A phenylalanine on a loop just beyond the end of a helix marked the site on this target, a DUF1488 domain-containing protein from Nitrobacteraceae. The binder was a nanobody of 126 residues. Everything said here about structures and binding outcomes was computed, and none of it was measured.

The target sequence was: MVLAQGEFKTYDSDRDVVRFTMKNGDAEVPCAISTSAMDNLDSPIKVSESQREAQFMRLRPRIEERAARKILDAEFEGRPAGIILRSIDFRTSDKLHVA

The starting nanobody was: QVQLQESGGGLVQAGGSLTLSCAVSGLTISTANMGWFRQAPGKEREFVAAILPVAGLTYYTDSVKGRFTISRDNAKNTVFLQMNSLKPEDTAVYYCAASESVNGRYYNRPDYYGYWGQGTQVTVSS

This is the structural model for those sequences.
């Protein structure tokens, strides 16, 4: 498995997510991040809806690192199956588990 | 009705190779989580490898990484397990399994899979 940067796809205002991809070789992994998760990461910067792509681009390394970790753990959801990032995915205390 | 049929097992010397096949009917493998499990005598069934529909992602138990490769041929609706550098510890009955669940987090748990083959014996002699 060789995960790489994919593409920004769109801001989906109906679902309040930014949609993007990660790559596994030639194949794309569909991903999304909630706007609330991005706002929490970006604090105290406040953005309008027209600025969501720019917000994604400045946060991209942190977003992609977290998406890659979910992919490695096979934490897929939704239909079609993909990765969804929410505010809880960036809370360090919530990520610690006893095996 | 869903059926999984393994083939390709047999007796092989340590260091040798085998390819297992799992022919699937009644289920389209391109939309399913497909896995290989194995069970040695007196042991619980253990995870070996999985391939997910999302981006063809593959997962392996640590003891087989770099030696085993899971793959699929969607046109033949068949999953494969290429086993190289075989060790006596790889001796087991190998089972093909399928799950239609979207969440792949439990790919390494037998109770995640709703469909199972009857198994094929792999014996690795020293």
């Amino acid at each position: 498995m060789v995960l790489a940067q994919g593409e920004f796809k769109t801001y989906d205002s109906d679902r309040d997510v930014v949609r993007f991809t990660m790559k596994n070789g030639d194949a794309e992994v569909p991903c999304a991040i909630s706007t609330s998760a991005m706002d929490n990461l970006d604090s105290p910067i406040k953005v309008s809806e027209s600025q969501r792509e720019a917000q994604f681009m400045r946060l991209r390394p942190r977003i992609e690192e977290r998406a890659a970790r979910k992919i490695l753990d096979a934490e897929f959801e939704g239909r079609p199956a993909g990765i969804i990032l929410r505010s809880i995915d960036f809370r360090t205390s919530d990520k610690l588990h006893v095996a | 009705q869903v059926q999984l049929q393994e083939s390709g097992g047999g007796l092989v010397q340590a260091g040798g190779s085998l390819t297992l096949s799992c022919a699937v009917s009644g289920l389209t493998i391109s939309t399913a989580n497909m896995g290989w499990f194995r069970q040695a005598p007196g042991k619980e069934r253990e995870f070996v490898a999985a391939i997910l529909p999302v981006a063809g992602l593959t997962y392996y138990t640590d003891s087989v990484k770099g030696r085993f490769t899971i793959s699929r041929d969607n046109a033949k609706n068949t999953v494969f397990l290429q086993m190289n550098s075989l060790k006596p510890e790889d001796t087991a009955v190998y089972y093909c399994a399928a799950s239609e669940s979207v969440n792949g987090r439990y790919y390494n748990r037998p109770d995640y899979y709703g469909y199972w083959g009857q198994g094929t014996q792999v014996t690795v002699s020293s």

Numbered sequentially along each chain, with no antibody scheme applied, that phenylalanine was target Phe76. In the starting model, Leu52, Val54 and Leu57 of the binder's CDR2 gathered around it, and binder Tyr59 lay against the end of the helix. From CDR3, Val102, Gly104, Arg105 and Tyr107 met the target between Ala74 and Ala81. Each round applied its edits to the running best, initially this design.

Round 1 changed Leu57 to Asp and Tyr59 to Phe, and predicted affinity fell sharply. Leu57 had rested against target Met1, Asn24, Ile71 and Phe76, while Tyr59 had touched target Met1, Leu72 and Ala74 and hydrogen-bonded to the Ile71 backbone. The variant could not be placed reliably on the target. A charge in a largely nonpolar patch and the removal of a hydroxyl were both plausible costs, but their effects could not be separated.

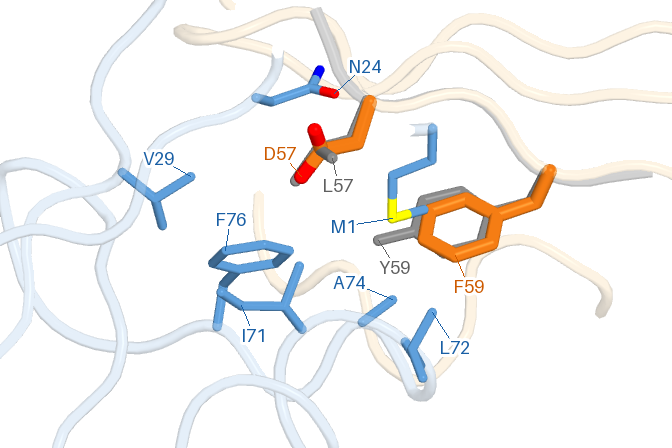
Leu57 to Asp and Tyr59 to Phe are overlaid on the earlier pose, with old side chains gray, new ones orange, and target residues, including Met1, Ile71 and Phe76, blue. Throughout, dashed lines are the polar contacts of just the one model drawn; the text follows the consensus of the predictions, so the two can differ.

Round 2 changed Tyr106 to Asp and Tyr107 to Arg, and the variant scored above the running best. Position 106 made no consistent target contact before or after. Arg107 kept the tyrosine's packing against target Ala74 and added a hydrogen bond to the backbone of target Asp73. Arginine suits the exposed carbonyls at the end of a helix, which may explain the gain, although Asp106 could have contributed. Both edits were carried forward.

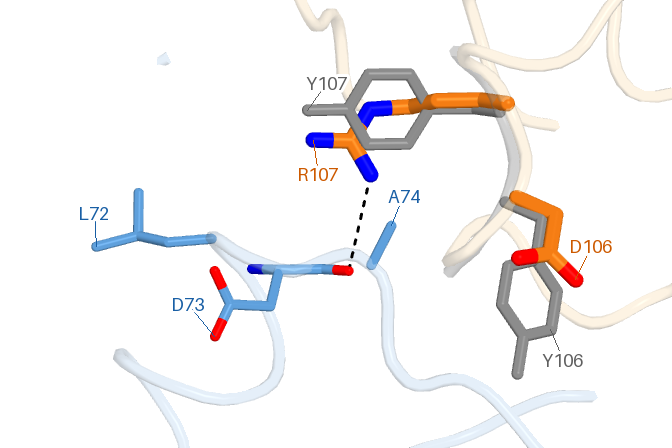
Tyr107 to Arg and Tyr106 to Asp are shown with target Leu72, Asp73 and Ala74.

Round 3 changed Ala55 to Gly and Gly114 to Ser, leaving predicted affinity about level. Position 55 kept its hydrogen bond to target Asn24, which used the binder's backbone and needed no side chain, and position 114 had no lasting contact in either form. Binder Val54 gained packing against target Pro30, and binder Gly56 a backbone hydrogen bond to Asn24. These additions brought no evident net benefit, and neither edit was kept.

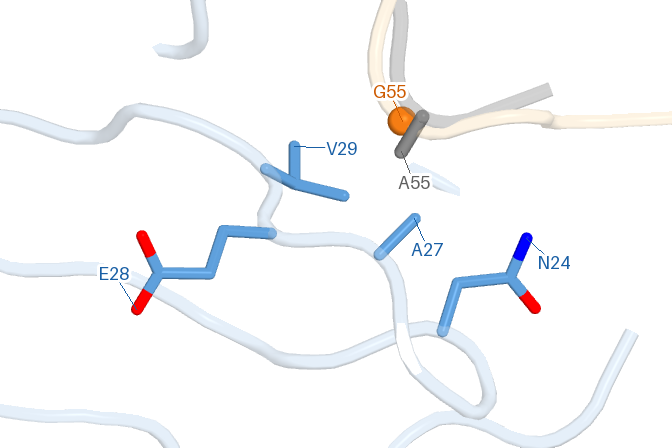
Ala55 to Gly is shown with target Asn24, Ala27, Glu28 and Val29.

In round 4, Leu52 to Val and Leu57 to Trp gave a large predicted loss. The shorter Val52 still reached target Phe76. Trp57 retained target Met1, Asn24 and Ile71 and added Leu3 and Val29, but gave up Phe76, while binder Tyr59 lost its contact with Met1. The indole may have been too bulky to sit where leucine had, though the valine could also have been responsible. Both leucines stayed.

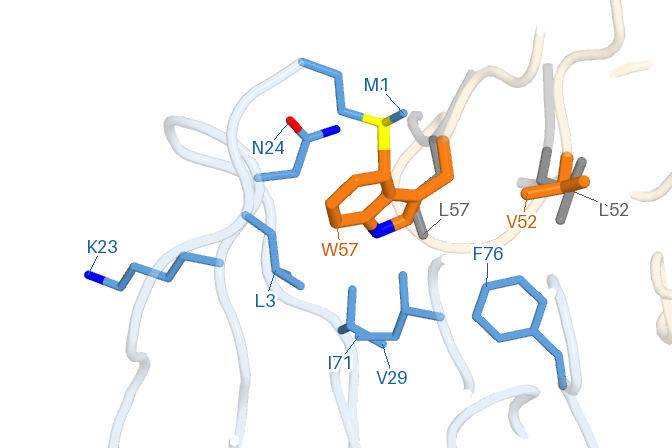
Leu57 to Trp and Leu52 to Val are shown with target residues including Met1, Leu3, Val29, Ile71 and Phe76.

Round 5, Asn103 to Met, scored far below the running best. Asn103 had only grazed target Ala74, Glu75 and Phe76, yet with methionine no dependable model of the complex emerged. Such light contacts did not explain so large a loss. Possibly the small polar asparagine supported the shape of CDR3 in a way that a longer, nonpolar side chain could not.

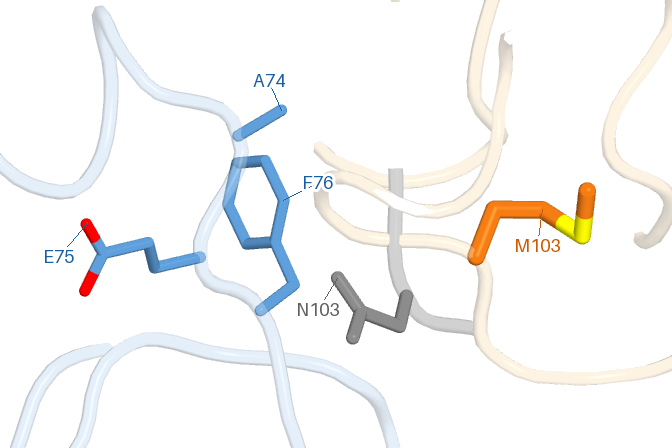
Asn103 to Met is shown with target Ala74, Glu75 and Phe76.

Round 6 changed Ala55 to Phe, and predicted affinity fell steeply. The backbone hydrogen bond to target Asn24 survived, binder Gly56 added another, and the new ring lay against target Val29, Pro30, Phe76 and Ala81. However, binder Val54 lost both Phe76 and Ala81, suggesting that the ring had displaced a well-seated neighbour. Together with the apparent tolerance of glycine in round 3, this pointed to a small residue at position 55, and alanine remained.

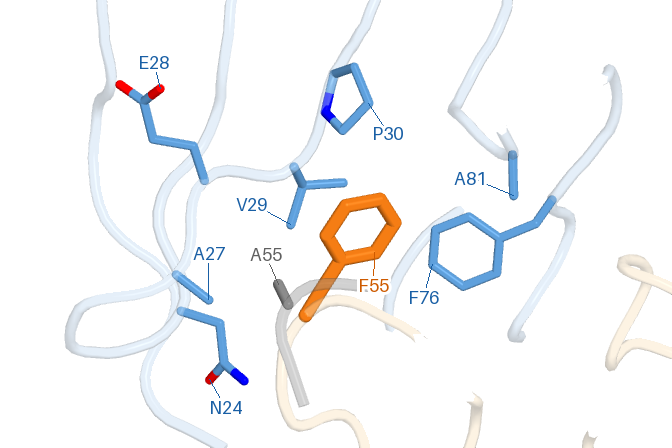
Ala55 to Phe is shown with target residues including Asn24, Val29, Pro30, Phe76 and Ala81.

Thr58 to Phe, in round 7, produced a large predicted loss and was dropped. Both residues merely brushed target Met1, so the contacts offered no explanation. An indirect effect on the flanking binder residues, Leu57 and Tyr59, was conceivable.

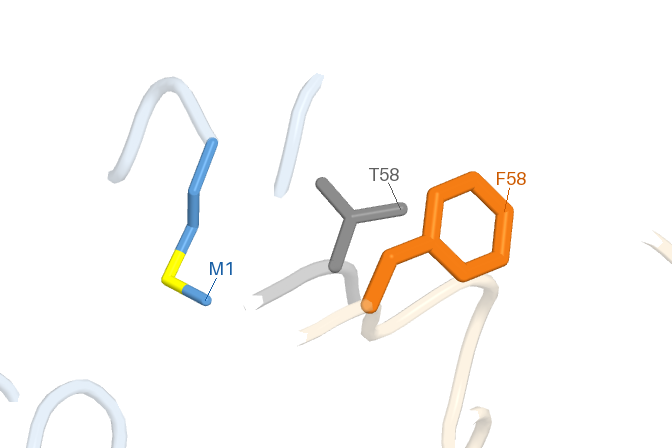
Thr58 to Phe is shown with target Met1.

Round 8 changed Pro53 to Met, and predicted affinity rose. Neither residue held a contact with the target. Elsewhere, binder Leu57 gained packing against target Val29, while binder Ala55 lost its hydrogen bond to target Asn24 and binder Arg105 its packing against target Glu75. Proline restricts the backbone, so replacing it may have let CDR2 settle more closely onto the nonpolar patch. Met53 joined the running best.

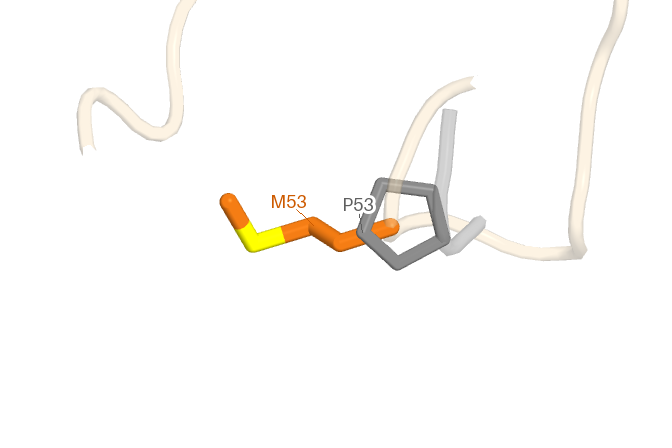
Pro53 to Met is shown with no target residue near enough to be drawn.

Round 9 combined Thr58 to Phe with Arg105 to Leu and scored far below the running best. Thr58 had been in marginal contact with target Met1, and Arg105 had shared a backbone hydrogen bond with target Ala74. The variant had no trustworthy placement. Since Phe58 alone had caused a large loss in round 7, the result said little about leucine at position 105.

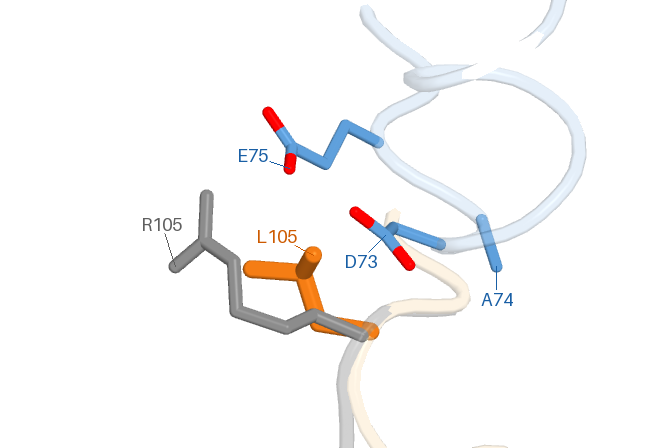
Arg105 to Leu is shown with target Asp73, Ala74 and Glu75.

In round 10, Gly104 to Gln brought a large predicted loss. Glycine had paired its backbone with that of target Ala74, whereas glutamine only skimmed Ala74 and Phe76. Binder Arg105 also lost its backbone bond to Ala74, and binder Val102 came away from target Phe76 and Glu77, although Ala55 in CDR2 regained its bond to target Asn24. A side chain here seemed to prevent the close approach of the two backbones.

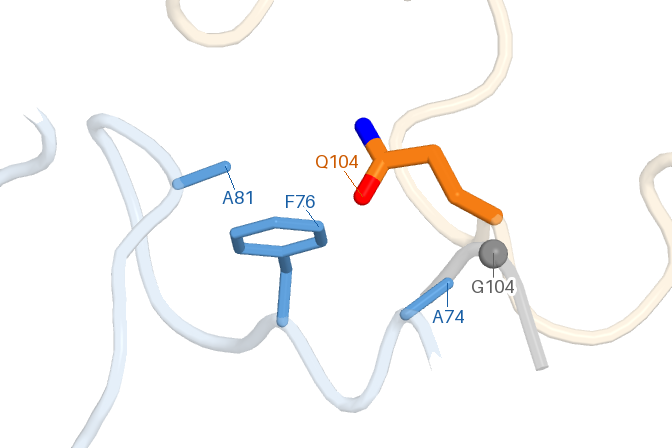
Gly104 to Gln is shown with target Ala74, Phe76 and Ala81.

Round 11 changed Tyr59 to Gly, and predicted affinity fell. Glycine replaced neither the ring's packing against target Met1, Leu72 and Ala74 nor the hydrogen bond to the Ile71 backbone. Contact with target Val29 passed from binder Ala55 and Leu57 to Val54, and Ala55 recovered its bond to target Asn24. Binder Arg107 shifted its hydrogen bond from the backbone of target Asp73 to that of Leu72. This rearrangement apparently did not make up for the missing tyrosine, so Tyr59 stayed.

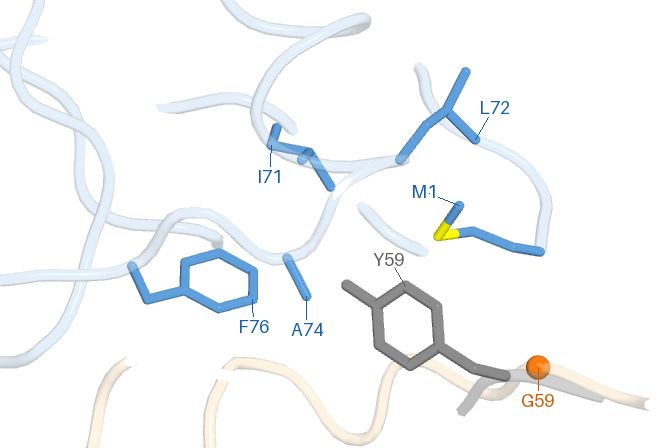
Tyr59 to Gly is shown with target Met1, Ile71, Leu72, Ala74 and Phe76.

Ser101 to Thr, in round 12, gave a predicted gain. Neither side chain engaged the target consistently, but nearby binder Asn103 now packed against target Glu75. Threonine keeps serine's hydroxyl and adds a methyl branch that limits backbone freedom, so it may have steadied CDR3 in a shape that suited the target loop. Thr101 was carried forward.

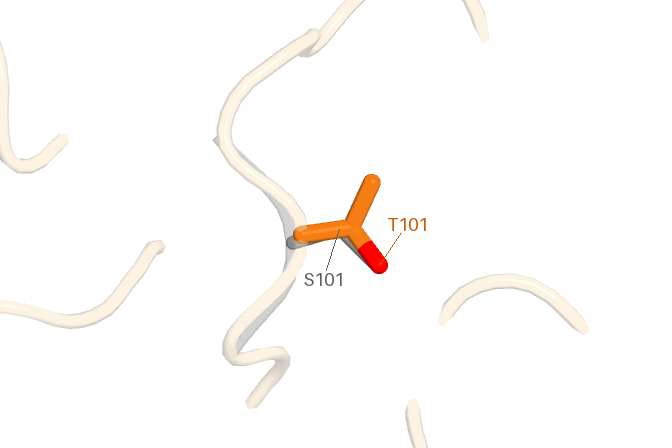
Ser101 to Thr is shown with no target residue within drawing range.

Round 13 changed Leu57 to Pro and Arg107 to Ile, and the pair scored far below the running best. Leu57 had been touching target Met1, Asn24, Val29, Ile71 and Phe76, while Arg107 had bonded to the target Asp73 backbone and leaned on Ala74. No convincing complex was predicted for the variant. Proline has less reach than leucine and constrains the chain, and isoleucine's side chain cannot donate a hydrogen bond, so either edit or both could have been at fault.

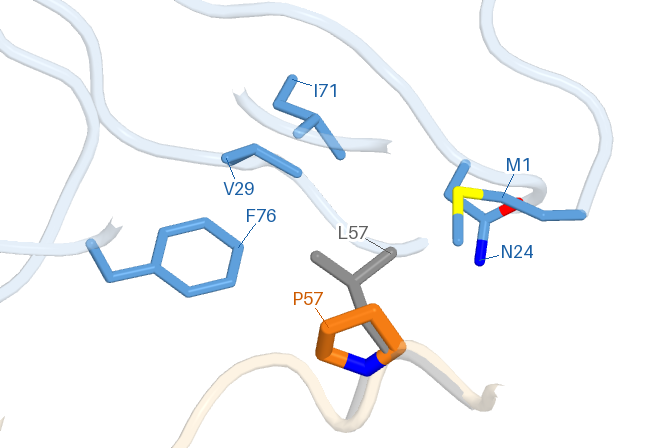
Leu57 to Pro is overlaid on the earlier pose with target Met1, Asn24, Val29, Ile71 and Phe76.

With Gly104 to Arg in round 14, predicted affinity fell sharply. The backbone hydrogen bond from position 104 to target Ala74 gave way to glancing contacts with target Asp73, Ala74 and Phe76, and binder Asn103 lost its packing against target Glu75. The acidic residues nearby might have suited a positive charge, but arginine formed no salt bridge with them. Like glutamine, it appeared to disrupt the backbone pairing.

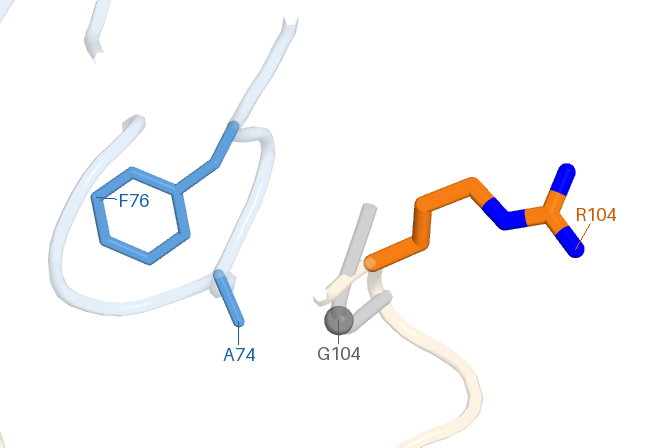
Gly104 to Arg is shown with target Ala74 and Phe76.

Round 15, Gly104 to Lys, was a large predicted loss. Where glycine had bonded to the backbone of target Ala74, the lysine variant could not be positioned with any certainty. The three substitutions together suggested that this position depended on glycine's small size or its unusual backbone angles. All three replacements were long, however, and a small one such as alanine went untested.

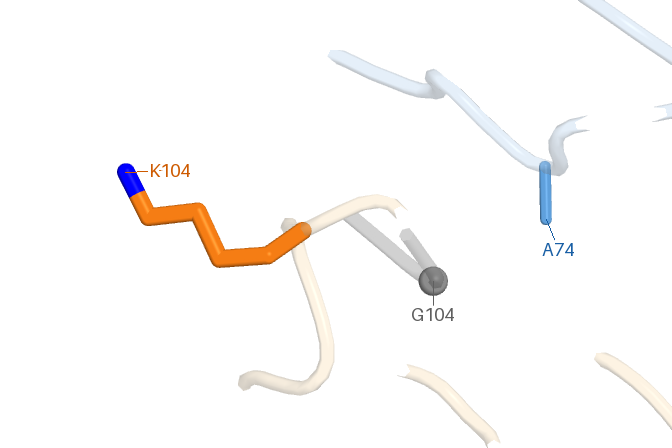
Gly104 to Lys is overlaid on the earlier pose with target Ala74.

Round 16 changed Arg107 to Thr and scored far below the running best. Arginine had hydrogen-bonded to the target Asp73 backbone and packed against Ala74, whereas threonine kept no stable contact, probably because it was too short. Binder Asn103 also lost its packing against target Glu75. This single edit showed that position 107 mattered to the prediction, though it did not settle how the gain in round 2 had been shared.

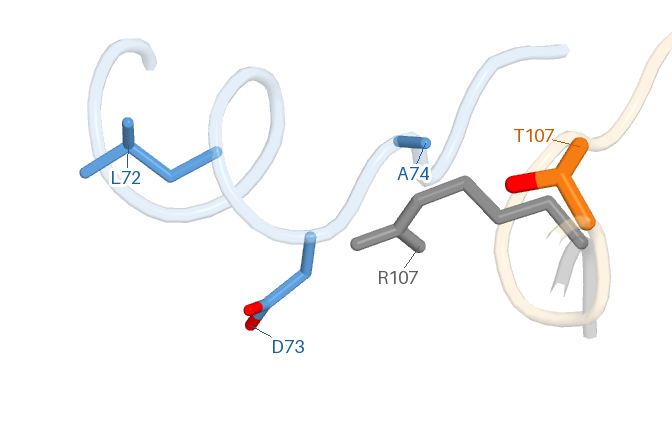
Arg107 to Thr is shown with target Leu72, Asp73 and Ala74.

The best design overall was the one from round 12, which scored far above the start. It carried Pro53 to Met, Ser101 to Thr, Tyr106 to Asp and Tyr107 to Arg, and its interface was predicted with confidence.

Its sequence was: QVQLQESGGGLVQAGGSLTLSCAVSGLTISTANMGWFRQAPGKEREFVAAILMVAGLTYYTDSVKGRFTISRDNAKNTVFLQMNSLKPEDTAVYYCAASETVNGRDRNRPDYYGYWGQGTQVTVSS

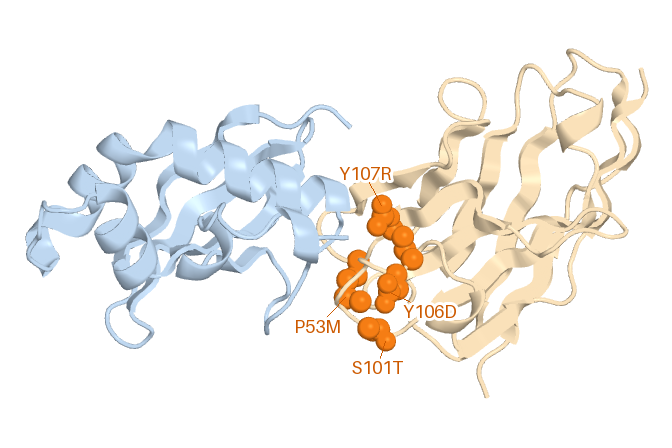
The whole final complex is shown with the target pale blue, the binder pale orange, and the side chains that differ from the start as orange spheres.

The predictions favored a binder that surrounded target Phe76 with moderately sized aliphatic side chains: Leu52, Val54, Leu57 and Val102, with Leu57 also spanning target Met1, Asn24, Val29 and Ile71. Beside these, they favored a small residue at binder position 55 and a tyrosine at 59 that could both pack and hydrogen-bond. The hydrogen bonds of the best design went to the target's backbone, from binder Tyr59 to Ile71, Asn103 to Phe76, Gly104 and Arg105 to Ala74, and Arg107 to Asp73. That arrangement did best with asparagine at 103, glycine at 104 and a long hydrogen-bond donor at 107. Binder Met53 and Thr101 helped without steady contacts of their own, probably by shaping the loops.

The predictions disfavored phenylalanine at binder positions 55 and 58, methionine at 103, long side chains at 104, and cutting back Tyr59 or Arg107. Charged, bulky and proline replacements for Leu57 also fared poorly, though each came with a second edit. New contacts from larger side chains did not raise predicted affinity when they came at the expense of the existing packing around target Phe76.